How does a small protein hold on to a beta strand with a helix lying beside it? The strand offers backbone groups for hydrogen bonding, the side chains around it range from greasy to charged, and water competes for every polar atom. That is the problem at this site on our target, a bacterial DUF5615 domain-containing protein.

Here is the target's sequence: MRFLIDAQLPIRLARLLREFGYDTIHTRELPAQNKTPDSTINLISLQDKRIVITKDSDFVNSFLASQKPYKLLLISTGNIKNSDLEALFVANLGAMVKLLDQHSYIEVSRDSITVHC

And here is the 63-residue minibinder we start from: QPPPYILPAWEKDGKYFIIDKDGRIKPVPVPEAIFSPDVIVNVIEDENGNILGYRAIKKPKKQ

The two are predicted to dock like this:
């Protein structure tokens, strides 16, 4: 299972997912870094079968209308400390991975997980 | 504005049920990975009873 993390999320989250054994890249590691267009993120996602992790709900509209990206994990926590975001992933990573194996769009907040299908 | 309807689900013997908008008990295919004893599971339905999604919410902490 492979991930692509959007520029609005910390690069240390990519490091965390790699430590758990998931092939993960962050948008800052791409040639255009923070200027990488959403269309490029969607293309990489489809070509490499990378689940996009983002806080940007604009990816939801693209997913529902055009089935891009490949799969979507929306983070709807609002402002969150990096340590709390990492703790959220550590606590829920097993469930997230199992859900993303069978579903294409899930949403994670501080106190909820939603499967949107 | 019509739905979505937010319908509480309960678990019995590894299966999930709701009471639909018409008052009928029906089984629902809640994803197993979303469940834990510490969550409330809601089923999200449209006006026609089609499932739009599932939401697991952490239960409130006790006093």
């Amino acid at each position: 299972m492979r991930f692509l993390i959007d520029a609005q999320l910390p690069i240390r989250l990519a490091r965390l997912l790699r430590e758990f054994g998931y092939d993960t890249i962050h948008t800052r590691e791409l040639p255009a870094q923070n200027k990488t267009p959403d269309s490029t993120i969607n293309l990489i996602s489809l070509q490499d079968k990378r689940i996009v992790i983002t806080k940007d709900s604009d990816f939801v509209n693209s997913f529902l209308a055009s089935q891009k990206p490949y799969k979507l994990l929306l983070i709807s926590t609002g402002n969150i400390k990096n340590s709390d975001l990492e703790a959220l992933f550590v606590a829920n990573l097993g469930a997230m991975v199992k859900l993303l194996d069978q579903h294409s769009y899930i949403e994670v907040s501080r106190d909820s997980i939603t499967v949107h299908c | 504005q019509p739905p979505p309807y937010i319908l509480p689900a309960w678990e019995k013997d590894g299966k999930y049920f709701i009471i639909d908008k018409d008052g009928r008990i029906k089984p629902v295919p809640v994803p197993e990975a979303i469940f834990s004893p510490d969550v409330i599971v809601n089923v999200i339905e449209d006006e026609n009873g089609n499932i739009l999604g599932y939401r697991a919410i952490k239960k409130p902490k006790k006093q």

All structures and binding effects here are computed, and only experiments could confirm them.

At the start, the binder's sixth strand pairs with the target's strand: Tyr54, Ala56 and Lys58 make backbone hydrogen bonds to target Val115, Ile113 and Asp111, respectively. A binder loop meets the target's helix at Lys98 and Leu99. We compare each design with the best so far, which we call the reference.

We begin with W10F+A33D+R55K, which is predicted to weaken binding greatly. In the reference, binder Trp10 has no lasting target contact, Ala33 rests against target Lys98 and Leu99, and Arg55 hydrogen-bonds to target Thr114. The mutant cannot be placed reliably. A carboxylate beside a leucine is a plausible culprit, but we cannot separate the three mutations.

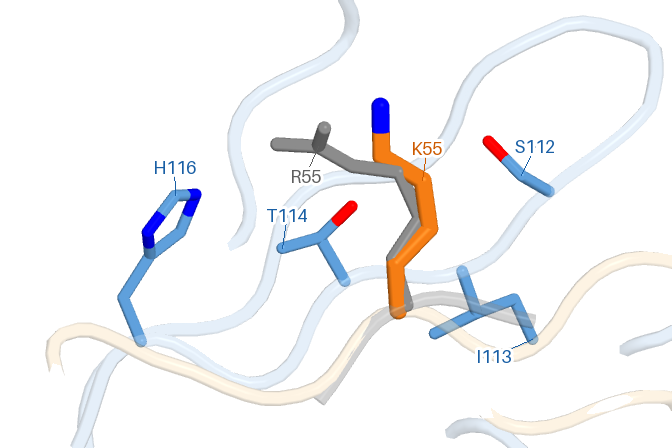
R55K, with the old side chain in gray, the new one in orange, and target Ser112, Ile113, Thr114 and His116 in blue. Only one of the repeated predictions is pictured each time, with dashes for its possible hydrogen bonds; the text follows the consensus of the predictions, so the two can differ.

P31S also scores far below the reference. This loop proline packs against target Leu99 and Val115, and with serine the model finds no convincing complex. Presumably a small polar side chain replaces neither the ring's nonpolar surface nor its restraint on the backbone.

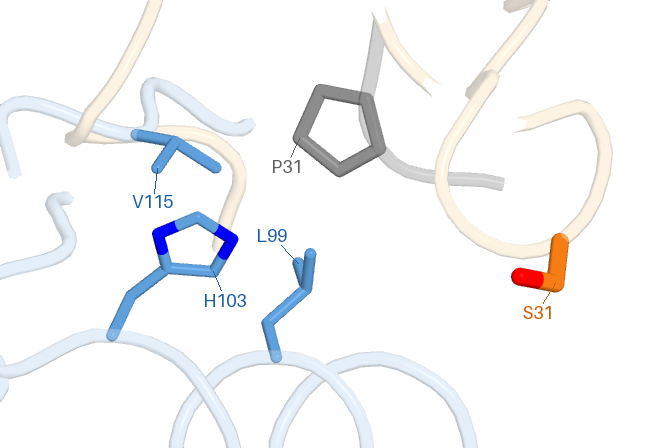
P31S, laid onto the earlier design's pose, near target Leu99, His103 and Val115.

Y54F is predicted to strengthen binding greatly, and becomes the reference. The backbone bond to target Val115 stays, while the ring's packing shifts from Val115 to Cys117. Only a hydroxyl has gone, which suggests that this end of the strand prefers a wholly nonpolar ring.

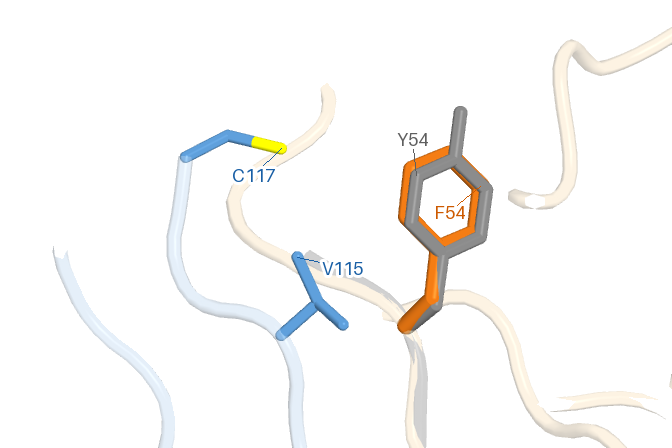
Y54F beside target Val115 and Cys117.

Back in the loop, I34L comes out ahead in the prediction, and we keep it. Isoleucine packs only against target Leu99, whereas leucine also reaches Ile113 and Val115. Moving the branch one carbon outward seems to let the same hydrophobic volume bridge the target's helix and strand.

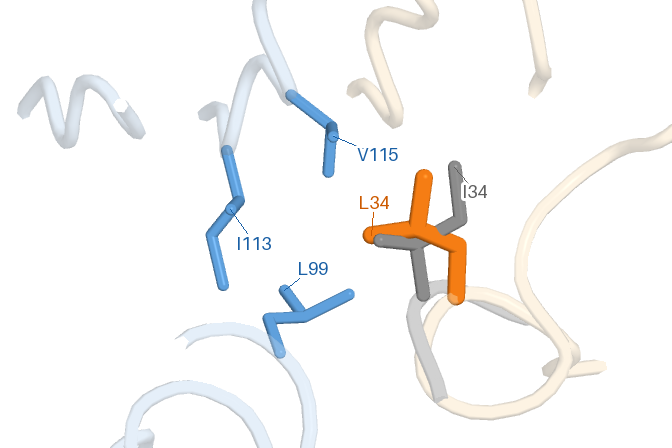
I34L with target Leu99, Ile113 and Val115.

The design L52K+G53S+F54Y is less likely to bind, by the model. Binder Ser53 gains packing and a hydrogen bond with target His116, but position 52 loses its backbone bond to target Cys117, and the ring at 54 no longer packs there. Tyrosine has already fared worse than phenylalanine, though its share of this loss is unknown.

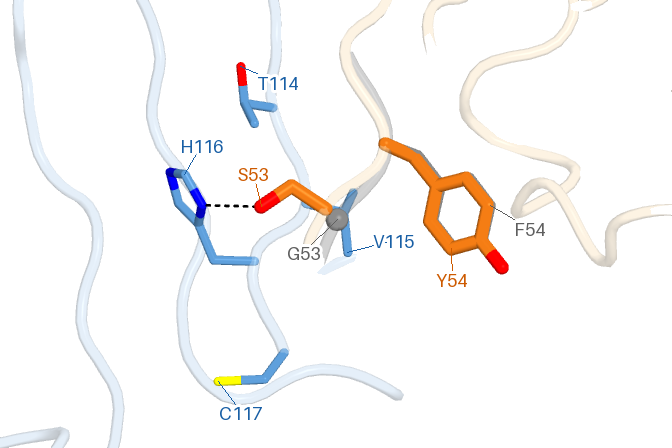
F54Y and G53S along target Thr114, Val115, His116 and Cys117.

In the middle of the binder's strand, A56F is predicted to be strongly deleterious. The backbone bond to target Ile113 survives, but binder Leu34 trades target Val115 for Ala95, and Lys58 stops packing against target Asp111. The ring probably crowds its neighbours out of position.

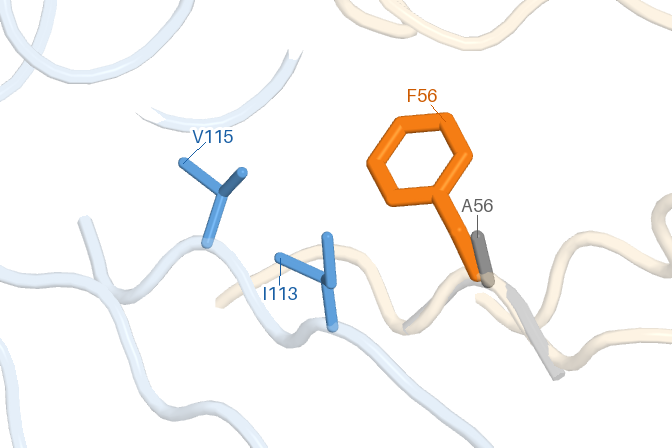
A56F next to target Ile113 and Val115.

What about A56Y? It too scores far below the reference, with the same backbone bond retained and the same shifts at binder Leu34 and Lys58. Since the hydroxyl changes none of this, bulk is the likely problem, and alanine stays.

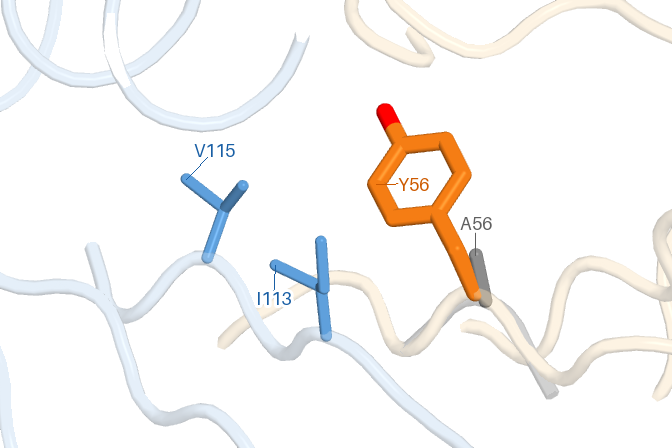
A56Y next to target Ile113 and Val115.

With L34K+L52K+F54I, predicted binding falls sharply, and no dependable bound structure emerges. In the reference, Leu34 sits among three hydrophobic target residues, while Leu52 and Phe54 both engage target Cys117. Burying a lysine at 34 should be costly, but any of the three mutations could contribute.

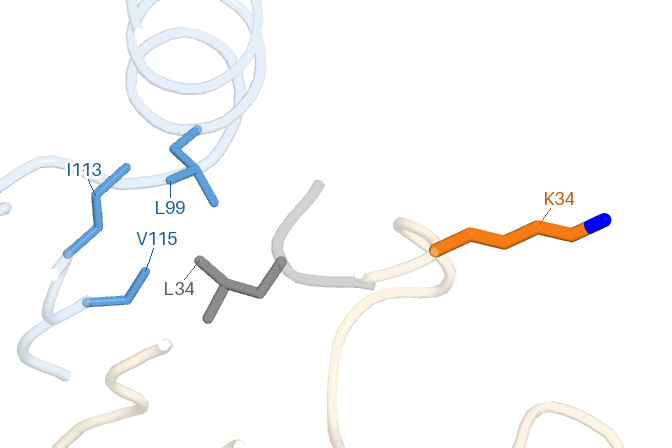
L34K, laid onto the earlier design's pose, with target Leu99, Ile113 and Val115.

I57V is predicted to be neutral, so the reference stands. Either side chain only grazes target Asp111 and Ser112, so there appears to be little to lose by trimming one carbon.

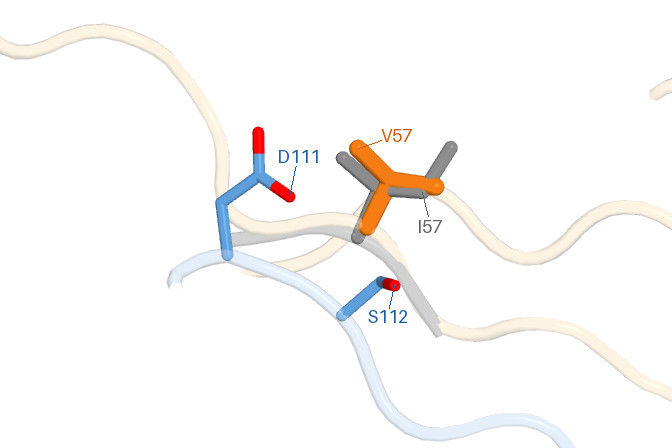
I57V near target Asp111 and Ser112.

F54T comes out far behind in the prediction. Threonine keeps the backbone bond to target Val115 but loses the packing against Cys117, and binder Leu52 loses its backbone bond to that cysteine too. Threonine generally suits strands, yet here the larger ring may be what holds the end of the pairing together.

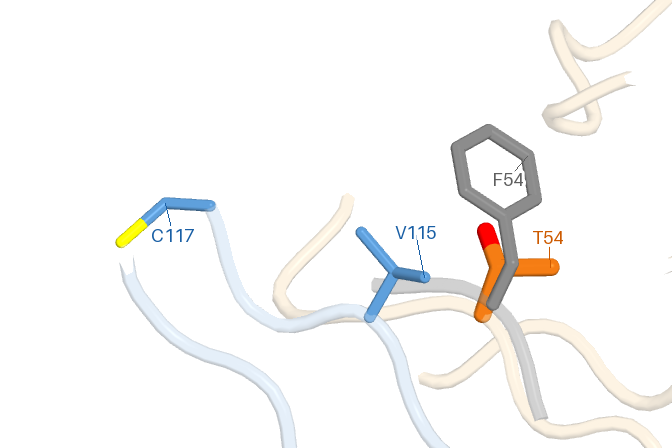
F54T beside target Val115 and Cys117.

One position along, R55I is predicted to weaken binding. Arginine lies across target Ser112 and Thr114 and hydrogen-bonds to the latter. Isoleucine keeps only the packing with Thr114, and binder Leu34 also loses target Ile113. These two hydroxyl-bearing target residues seem better served by a long side chain with a polar tip.

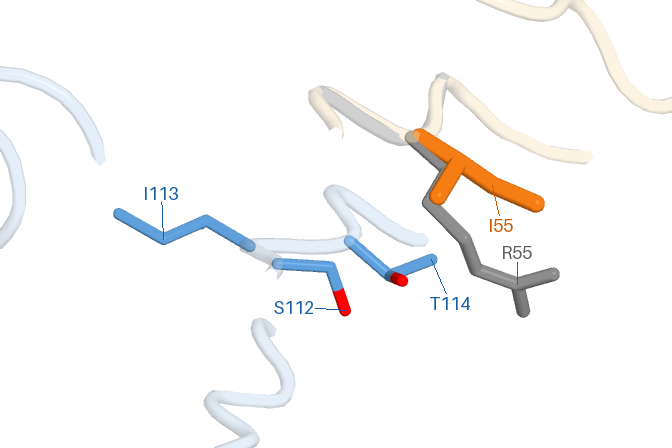
R55I opposite target Ser112, Ile113 and Thr114.

K58R scores about level with the reference and is not carried forward. Both residues pack against target Asp111 and bond to its backbone, as we might expect of two long, positively charged side chains.

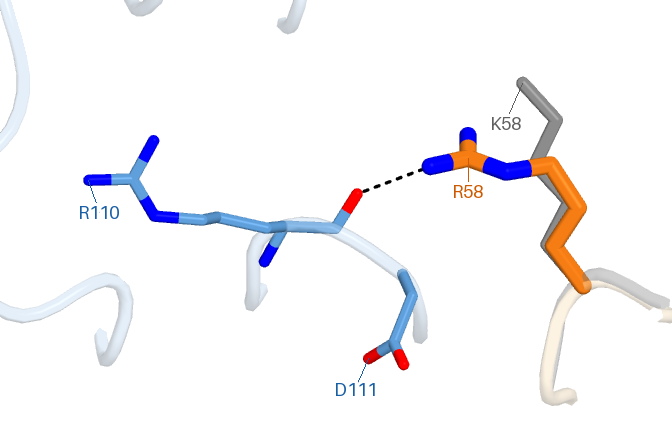
K58R with target Arg110 and Asp111.

On the binder's fifth strand, I44V scores below the reference. Isoleucine just brushes target Thr114, and valine makes no consistent contact. So faint a contact does not readily explain the loss.

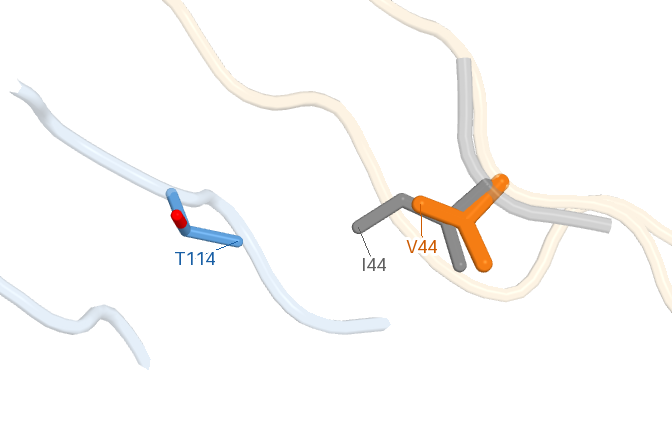
I44V near target Thr114.

G53A is predicted to be beneficial, and joins the reference. Glycine skims target Val115, His116 and Cys117, and alanine adds only a light touch on Thr114. The contacts explain little, but alanine is less flexible than glycine and may steady the strand.

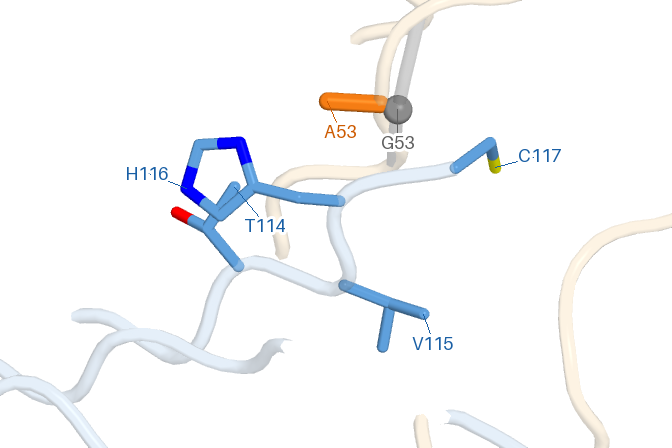
G53A alongside target Thr114, Val115, His116 and Cys117.

R24N+F35I+I57V is more likely to bind, by the model, and all three mutations are kept. Binder positions 24 and 35 have no persistent target contact before or after, and 57 still only grazes target Asp111 and Ser112. Elsewhere, Arg55 picks up packing with target Ser112 again, while Pro31 loses target Leu99. These shifts leave the gain unexplained. I57V alone was neutral in an earlier background, but no single mutation can take the credit.

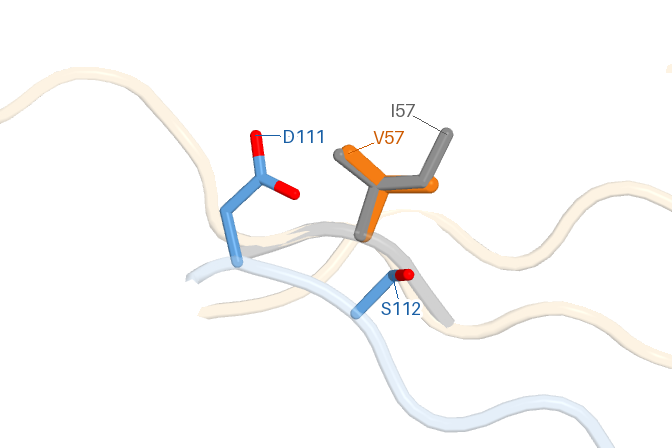
I57V, one of this design's three mutations, with target Asp111 and Ser112.

A53H scores far below this reference. Histidine packs against target Thr114 and His116, which alanine only skims, but target Cys117 loses both its backbone bond to binder Leu52 and its packing with Phe54. The larger side chain appears to make its own contacts at its neighbours' expense.

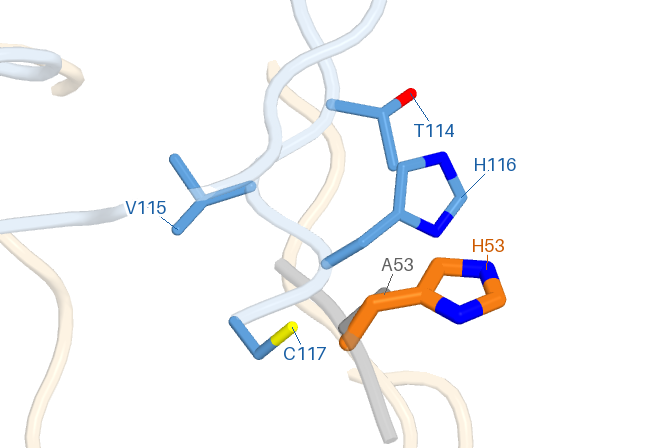
A53H alongside target Thr114, Val115, His116 and Cys117.

For L34Y+A53N+V57K, the prediction is much weaker binding, with no trustworthy placement on the target. Tyrosine may fit poorly where leucine meets target Leu99, Ile113 and Val115, while asparagine and lysine bring larger, polar groups to two lightly touching positions. Their effects cannot be told apart.

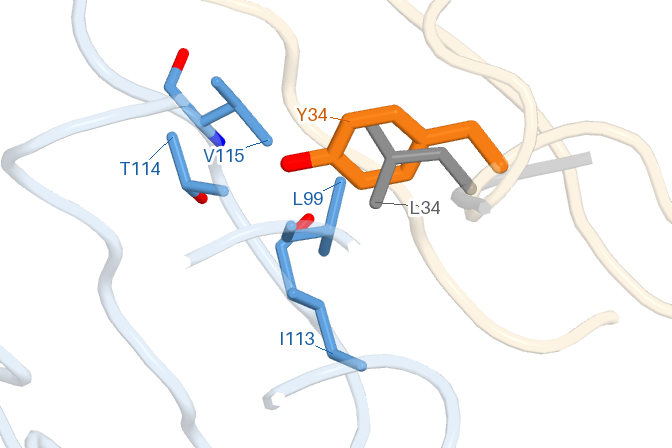
L34Y, laid onto the earlier design's pose, with target Leu99, Ile113, Thr114 and Val115.

The best design of the series therefore carries R24N+I34L+F35I+G53A+Y54F+I57V. It scores far above the start, and its interface is modelled with confidence.

Its sequence is: QPPPYILPAWEKDGKYFIIDKDGNIKPVPVPEALISPDVIVNVIEDENGNILAFRAVKKPKKQ

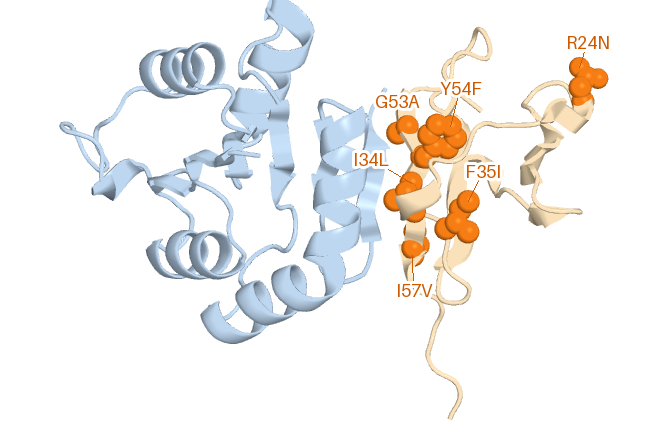
The whole final complex, with the target in pale blue, the binder in pale orange, and side chains that differ from the start as orange spheres.

So what does this target want from a binder? The predictions favor a well-paired strand, with binder positions 52, 54, 56 and 58 making backbone hydrogen bonds to target Cys117, Val115, Ile113 and Asp111. Along it, they favor small alanines at 53 and 56, phenylalanine at 54, and a long hydrogen-bonding arginine at 55. Lysine or arginine serves at 58, and isoleucine or valine at 57, while isoleucine is preferred at 44 on the fifth strand. In the loop, they favor nonpolar Pro31, Ala33 and Leu34 over the patch around target Leu99.

The predictions argue against serine at 31, aromatic bulk at 53 or 56, tyrosine or threonine at 54, and isoleucine at 55. Charges at 33 or 34 are suspect too, though they appear only alongside other mutations. And in these models, a new side-chain contact is a poor trade when the backbone bond to target Cys117 is lost with it.